# Mutations in a nanobody modelled against a DUF2288 protein

The target was a bacterial DUF2288 domain-containing protein.

Target sequence: MQDIKDKLAEDIADIEWKDLIPHSQRDAIIVVTPHLDLLDVGVAIASDNTQSVQHWISESLIYKPSAQQLSNWNAQPDTKFSTLIVQPFVLVAQSD

Starting nanobody, numbered sequentially along the chain: EVQLVESGGGLVQPGGSLRLSCAASGFKFSNSAMSWVRQAPGKGLEWIGRIGFFDLEEYNPSLKSLVTISRDNSKNTLYLQMNSLRAEDTATYYCATTLYGGGGSSMDYWGQGTTVTVSS

Folding the sequences together gives this model.
Amino acid sequence: MQDIKDKLAEDIADIEWKDLIPHSQRDAIIVVTPHLDLLDVGVAIASDNTQSVQHWISESLIYKPSAQQLSNWNAQPDTKFSTLIVQPFVLVAQSD
Amino acid sequence: EVQLVESGGGLVQPGGSLRLSCAASGFKFSNSAMSWVRQAPGKGLEWIGRIGFFDLEEYNPSLKSLVTISRDNSKNTLYLQMNSLRAEDTATYYCATTLYGGGGSSMDYWGQGTTVTVSS
């Protein structure tokens, strides 16, 4: 999937939480842990790689944010994330 | 062994409704990519829709107002609700899944199908 990987790589951007809030309100945010490459996750979702995606979900390596995480980020809206849109999802990895 | 078994087909009058079931076994059902596809007599395969990661639903635009896909993870069962049925909805209905992706578009496992006949 080199073509899709190259296309998605161009779309990775660093975004502050305040600009991600509309996506959180539509329940579109998927958190990617630091152990995974944001681009690799994006490619797997876009190419329907069910085995990899199911595995990551079951191991809590990708997940929807908890209510506590959302509350914390809403209180610190300048928190930075690496972000990749794979419609309808918005994948985020905290930059720290 | 992956098994998909459709049921709920039969004879229905025009304007009627029908719910098809697909019982799944042999794989992790939750967050699996599951699809419904139909084939009218003498016609090619027509994709109806799918349910995938985080229960995201996608539909064939020409069928979207007539069908609803859902699933019950506690029963490992996929459903297709069809409403306002017409003679052109007469077809064999299959459920299918993609377990070994990488291509994104293939459906690796298929059921045997259940036949729906819409006739007065």

All structures and binding effects described here were computed rather than measured.

## Lys28Asn/Gly101Arg

The double mutation Lys28Asn/Gly101Arg was predicted to be damaging, and the starting nanobody remained the running best. It removed a positive charge from CDR1 and placed another in CDR3, at the expense of a flexible glycine. Neither nanobody could be placed reliably on the target, so contacts offered no explanation.

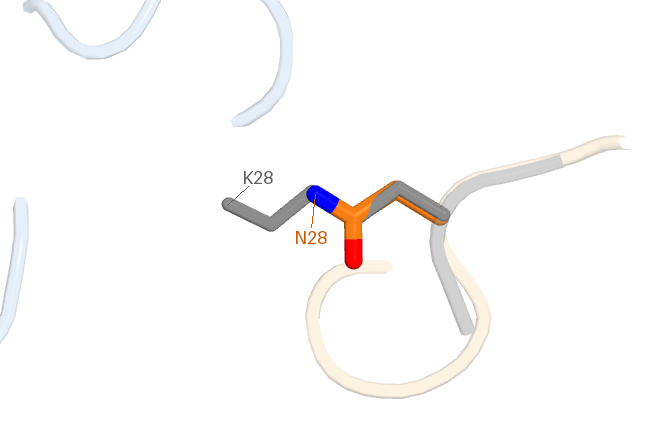
Lys28Asn, with the starting binder overlaid on the mutant's pose, the old side chain gray and the new one orange; target residues, otherwise blue, are too distant to appear. Only one of the repeated predictions is pictured each time, with dashes for its possible hydrogen bonds; the text goes by what most predictions agree on, which may be fewer bonds.

## Gly102Leu

With Gly102Leu in CDR3, the modelled interaction became weaker than that of the starting nanobody. Leucine adds bulk and narrows the range of backbone conformations, but the binding mode was still uncertain and the loss could not be traced to either effect.

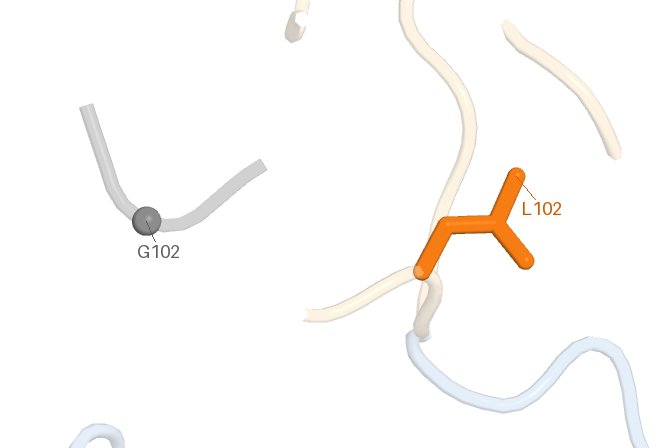
Gly102Leu, with the starting binder overlaid on the mutant's pose and no target residue near enough to show.

## Leu56Tyr/Ser105Tyr

Leu56Tyr/Ser105Tyr brought a predicted gain and became the running best. The nanobody now adopted a defined position, in which its CDR2 residue Tyr56 lay against Pro88 and Phe89 of the target. Proline and phenylalanine rings are both good partners for an aromatic side chain. Tyr105, in CDR3, made no consistent contact with the target. The structure therefore pointed toward Tyr56, although the effects of the two mutations were not separated.

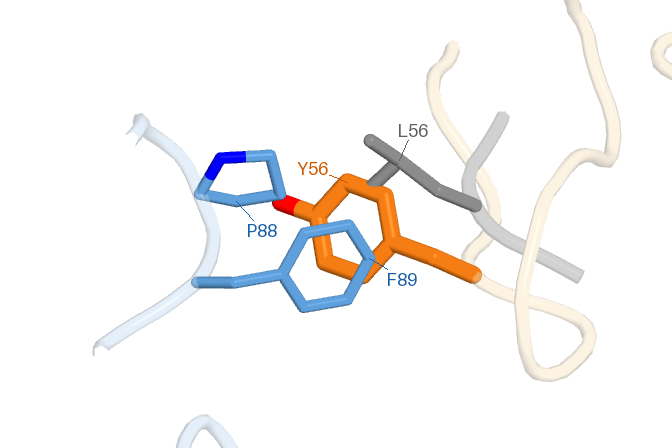
Leu56Tyr beside target Pro88 and Phe89.

## Asn31Met/Arg50Tyr

Adding Asn31Met/Arg50Tyr to the running best caused a large predicted loss. Asn31 in CDR1 had rested against target Ile57, and Arg50 in CDR2 had formed a salt bridge with target Asp48. The mutant had no well-defined binding mode. A neutral tyrosine cannot supply the charge that paired with the aspartate, which was one plausible cause, but the longer side chain at position 31 may also have fitted poorly.

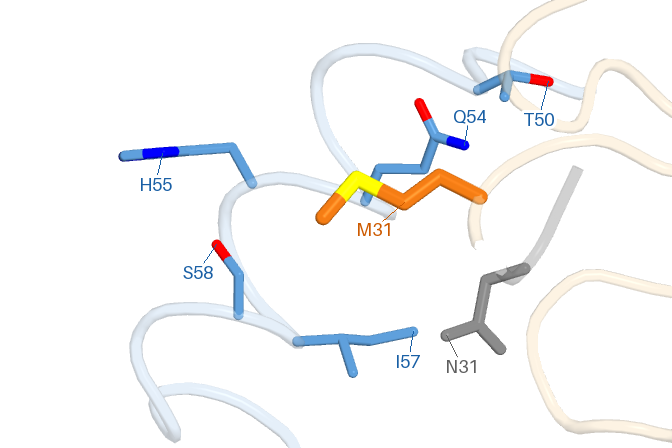
Asn31Met, superimposed on the pose of the running best, near target Thr50, Gln54, His55, Ile57 and Ser58.

## Tyr56Asn/Gly102Gln

The Tyr56Asn/Gly102Gln mutant was predicted to bind much more weakly than the running best. Its placement became uncertain, whereas previously Tyr56 had covered target Pro88 and Phe89, and Gly102 had shared a main-chain hydrogen bond with target Ser47. Asparagine offers little nonpolar surface in place of a ring, and glutamine may have disfavored the loop shape needed for that bond. Either could have accounted for the result.

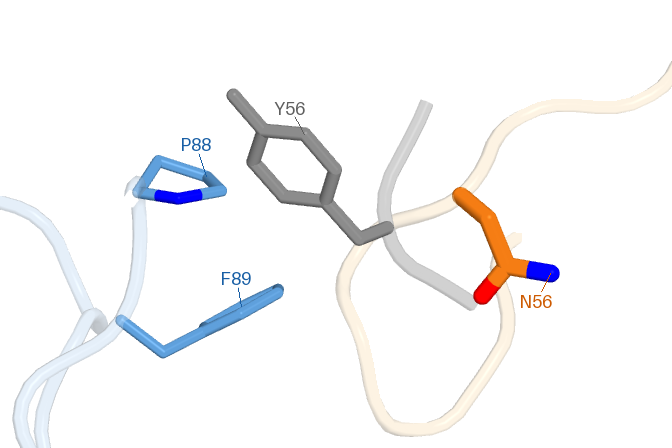
Tyr56Asn with target Pro88 and Phe89.

## Leu99Tyr/Gly101His

Two CDR3 mutations, Leu99Tyr/Gly101His, were together predicted to be severely damaging. In the running best, Leu99 only grazed target Thr50, and Gly101 lay lightly against target Ser47, Asp48 and Asn49. Such sparse contact need not mean that there is room to spare. The two rings may have crowded the loop or altered its shape, although the mutant complex was too uncertain to show this.

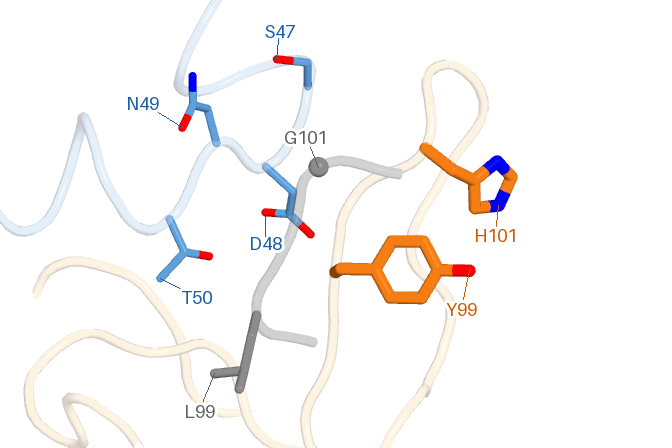
Leu99Tyr and Gly101His, superimposed on the pose of the running best, with target Ser47, Asp48, Asn49 and Thr50.

## Gly104Lys

Gly104Lys, in CDR3, made the modelled interaction much stronger and was carried forward with the two tyrosines. Where glycine had only brushed target Asp48, lysine lay against it and donated a hydrogen bond to the backbone of target Gln87. Its positive charge was also suited to the neighborhood of an aspartate.

The effect spread along the loop. Binder Leu99, Gly101 and Gly103 acquired main-chain hydrogen bonds to the backbones of target Thr50, Asp48 and Ser47, respectively. Part of the benefit thus probably came from a better seating of CDR3 as a whole.

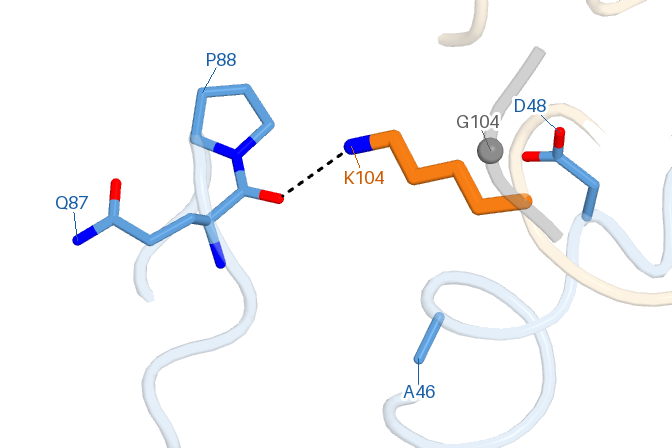
Gly104Lys among target Ala46, Asp48, Gln87 and Pro88.

## Ala33Val

In CDR1, Ala33Val was predicted to be advantageous, and it joined the running best. Like alanine, valine made only marginal contact with target Asp48 and Thr50, while binder Thr98 and Lys104 lost their close packing against Asp48. The contacts therefore did not explain the gain. A slightly larger nonpolar side chain may have supported the neighboring loops.

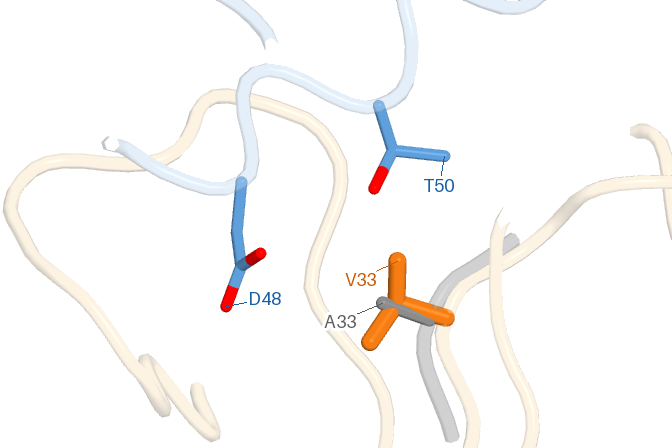
Ala33Val next to target Asp48 and Thr50.

## Arg50Tyr/Tyr105Arg

A predicted loss followed from Arg50Tyr/Tyr105Arg, which in effect moved an arginine from CDR2 to CDR3. The salt bridge to target Asp48 disappeared, and Tyr50 found no lasting partner on the target. Binder residue 105, which by now hydrogen-bonded to Asp48 through its backbone, did the same as arginine. Since net charge was unchanged, the result suggested that the location of the positive group mattered.

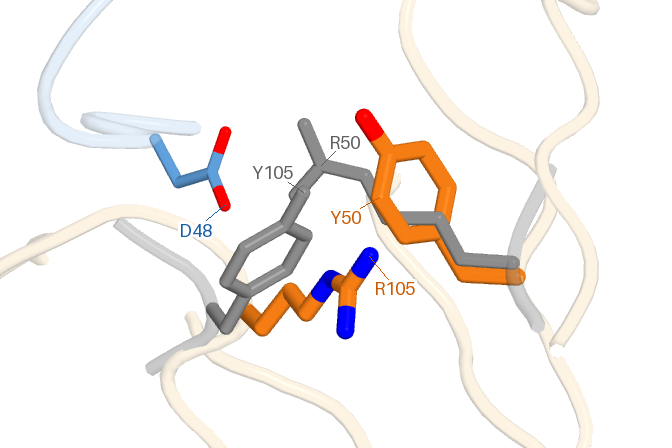
Arg50Tyr and Tyr105Arg around target Asp48.

## Lys104Asn

The modelled interaction became far weaker with Lys104Asn. In the running best, this CDR3 lysine made just light contact with target Ala46, Ser47 and Asp48, and asparagine maintained no contact at all. So small a difference hardly explained so large an effect. The lysine's reach, or its attraction to the aspartate over a distance, may have counted for more than direct contact did.

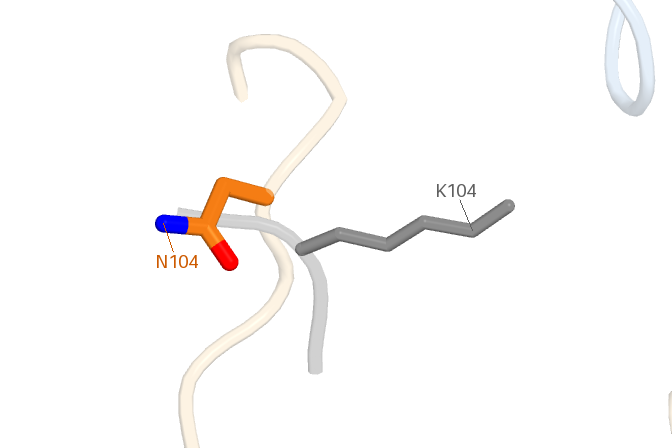
Lys104Asn, with the running best overlaid on the mutant's pose and no target residue near enough to show.

## Phe53Arg/Ser106Leu

Phe53Arg/Ser106Leu was predicted to be highly damaging. Phe53 in CDR2 had nestled among target Ile45, Asp48, Thr50 and Val53, whereas Ser106 in CDR3 had only skimmed Asp48. No reliable complex emerged for the mutant. Despite the nearby aspartate, a charged arginine was probably a poor match for the isoleucine and valine of this site, though a contribution from Leu106 could not be excluded.

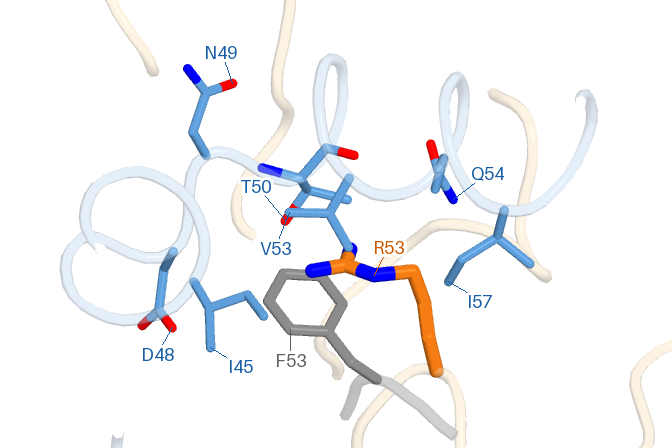
Phe53Arg, superimposed on the pose of the running best, among target residues including Ile45, Asp48, Thr50 and Val53.

## Tyr56Asp

The single CDR2 mutation Tyr56Asp produced a large predicted loss. It removed the ring that had lain on target Pro88 and Phe89, and the nanobody no longer settled into a clear position. Aspartate is short and costly to strip of water, so it was probably ill suited to this nonpolar patch. The earlier mutant containing Asn56 was consistent with the same need for a broad, largely nonpolar side chain.

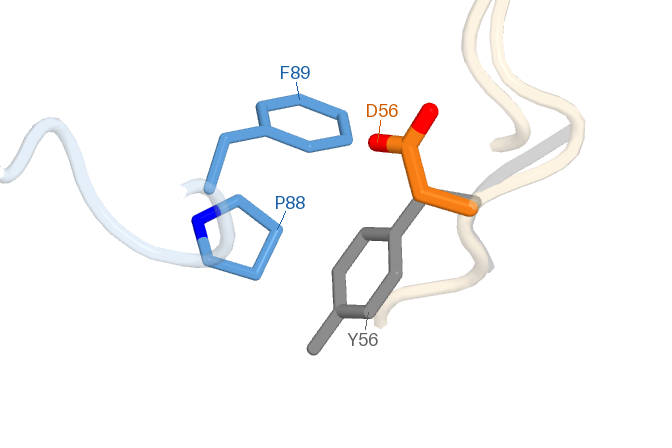
Tyr56Asp, superimposed on the pose of the running best, facing target Pro88 and Phe89.

## Gly101Tyr

With Gly101Tyr in CDR3, the nanobody was predicted to bind more weakly than the running best. The glycine's main-chain hydrogen bond to target Asp48 was lost, and tyrosine made no stable contact in return. Backbone hydrogen bonds from binder Thr98, Leu99 and Gly102 to target Thr50, Gln51 and Ser47, respectively, also vanished. Glycine probably allowed the loop to lie close along the target, a reading compatible with the double mutants that carried arginine or histidine here.

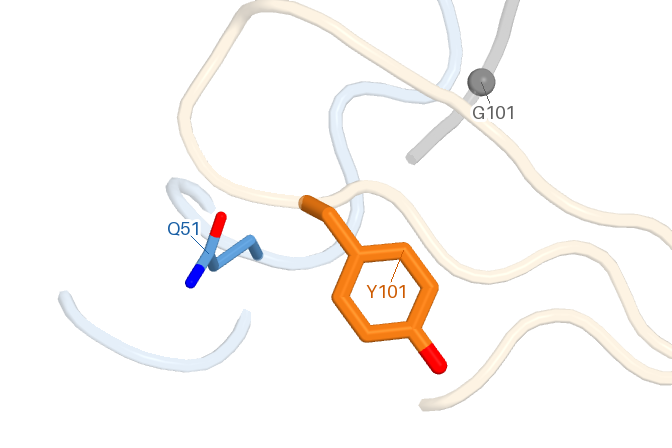
Gly101Tyr near target Gln51, with the running best overlaid on the mutant's pose.

## Val33Asn

Val33Asn, in CDR1, greatly weakened the modelled interaction. Yet asparagine formed hydrogen bonds with target Asp48 and Thr50, which valine had scarcely reached, so the contacts alone did not account for the loss. A polar group entering an interface must give up its bonds to water, and the new ones may not have repaid that cost. Among the residues tried here, the predictions favored the nonpolar, branched valine.

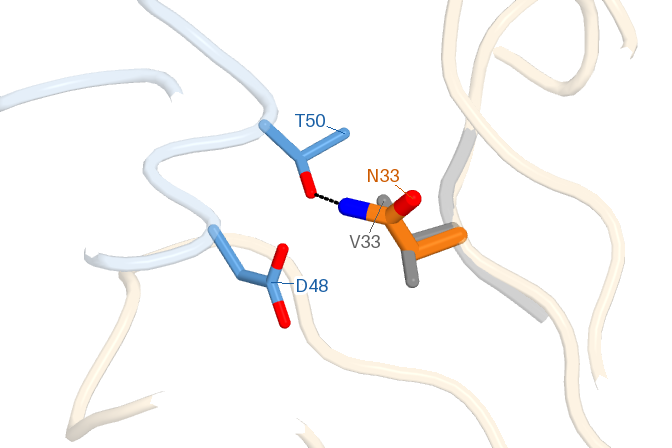
Val33Asn with target Asp48 and Thr50.

## Phe54Ile

Phe54Ile was predicted to be very damaging. In the running best, this CDR2 phenylalanine sat among target Ile30, Ile57, Ile62, Tyr63, Lys64 and Phe89, a largely hydrophobic site where strand, helix and loop residues met. With isoleucine, the binding mode became uncertain. Hydrophobicity alone was apparently insufficient, perhaps because a shorter, branched side chain could not fill the space occupied by a flat ring.

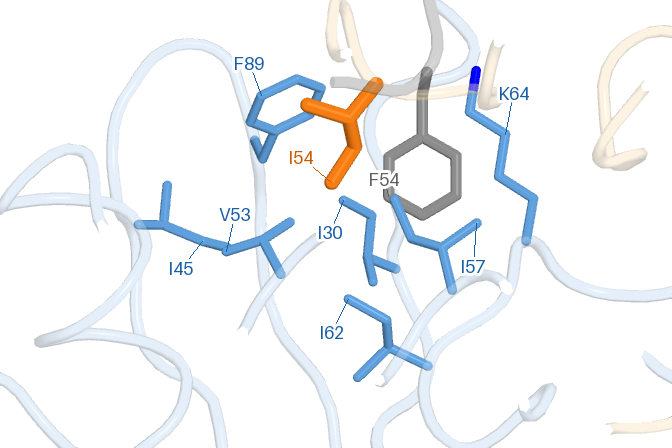
Phe54Ile surrounded by target Ile30, Ile45, Val53, Ile57, Ile62, Lys64 and Phe89.

## Ser32Phe

The CDR1 mutation Ser32Phe led to a steep predicted loss. Serine had made only glancing contact with target Thr50 and Gln54, and phenylalanine pressed against both. However, the main-chain hydrogen bond between binder Gly102 and target Ser47 was lost. The ring may have acted as a wedge, gaining local contact while disturbing the fit of CDR3.

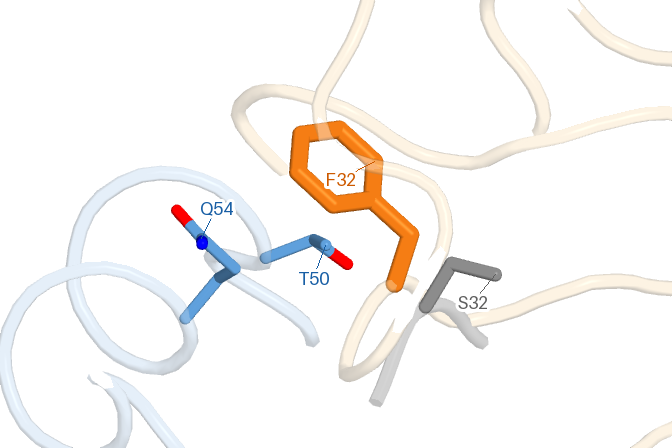
Ser32Phe beside target Thr50 and Gln54.

## Phe53Leu

The Phe53Leu mutant was predicted to bind far more weakly than the running best. The CDR2 ring had contacted target Ile45, Asp48, Thr50 and Val53, and without it the nanobody could not be positioned with confidence. Leucine preserved nonpolar character and was the only change, so the size or flat shape of phenylalanine appeared to matter, much as at neighboring position 54.

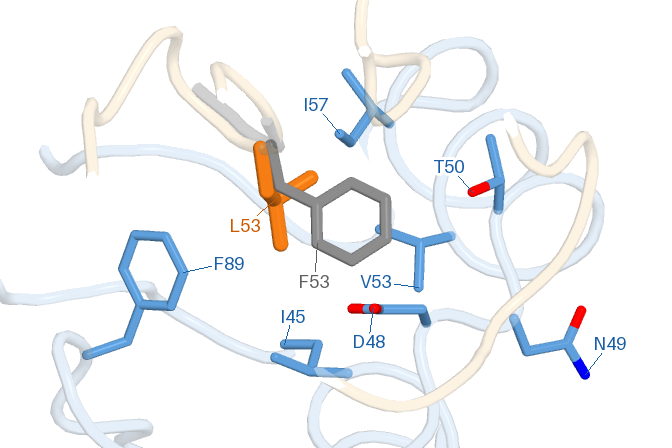
Phe53Leu, superimposed on the pose of the running best, among target residues including Ile45, Asp48, Thr50 and Val53.

## Ser32Thr/Phe53Tyr

Ser32Thr/Phe53Tyr, which added a methyl group in CDR1 and a hydroxyl in CDR2, made the modelled interaction weaker. Thr32 retained the serine's faint contact with target Gln54 but not that with Thr50. Tyr53 still lay against target Ile45, Thr50 and Val53, and now reached Phe89 and hydrogen-bonded to Asp48. Binder Lys104 also regained its bond to the backbone of target Gln87.

Against these additions, binder Phe54 lost its packing with target Phe89, and binder Gly102 lost its bond to target Serine 47. The new contacts may have been worth less than those they displaced, but neither mutation could be blamed individually.

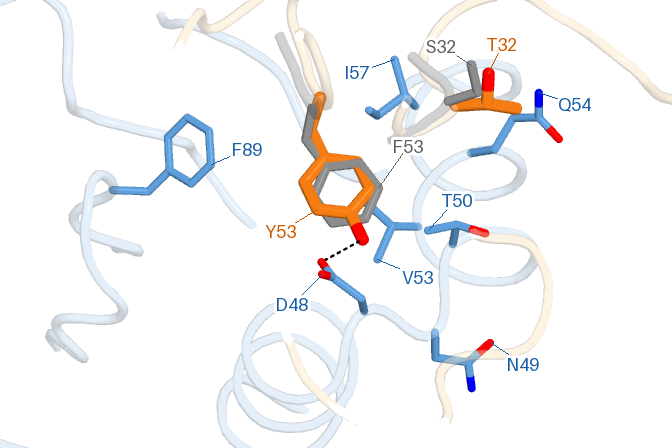
Ser32Thr and Phe53Tyr with target Asp48, Asn49, Thr50, Val53, Gln54, Ile57 and Phe89.

## Ala33Val/Leu56Tyr/Gly104Lys/Ser105Tyr

The best design overall carried Ala33Val/Leu56Tyr/Gly104Lys/Ser105Tyr. It was predicted to bind much more tightly than the starting nanobody, through a confidently modelled interface.

Final sequence: EVQLVESGGGLVQPGGSLRLSCAASGFKFSNSVMSWVRQAPGKGLEWIGRIGFFDYEEYNPSLKSLVTISRDNSKNTLYLQMNSLRAEDTATYYCATTLYGGGKYSMDYWGQGTTVTVSS

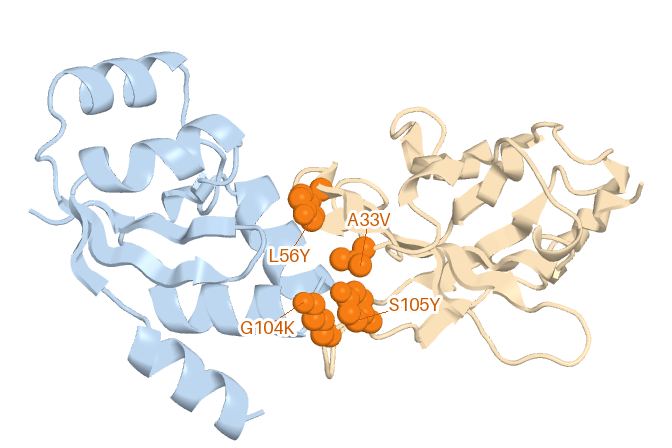
The whole final complex, with the target pale blue, the binder pale orange and the side chains that differ from the start as orange spheres.

## What the predictions favored

Against the target's nonpolar surface, the predictions favored aromatic side chains in CDR2: Phe53 beside target Ile45 and Val53, Phe54 in the site around target Ile30, Ile57 and Ile62, and Tyr56 on target Pro88 and Phe89. Near target Asp48 they favored long, positively charged side chains, with binder Arg50 forming the salt bridge and Lys104 close by, along with a compact valine at position 33.

CDR3 contributed largely through its backbone, which hydrogen-bonded to target Ser47, Asp48, Thr50 and Gln51 and appeared best served by glycine at positions 101 and 102. Binder Lys28 and Ser30 also contacted target Gln54, binder Asn31 met target Ile57, and binder Tyr100 met target Gln51, though none of these was tested alone.

The changes to avoid, according to the predictions, were loss of the CDR2 rings, removal or relocation of the positive charges, bulk at positions 32, 101 and 102, and a polar amide at position 33. Extra side-chain contacts were not favored when they came at the expense of the backbone pairing between CDR3 and the target.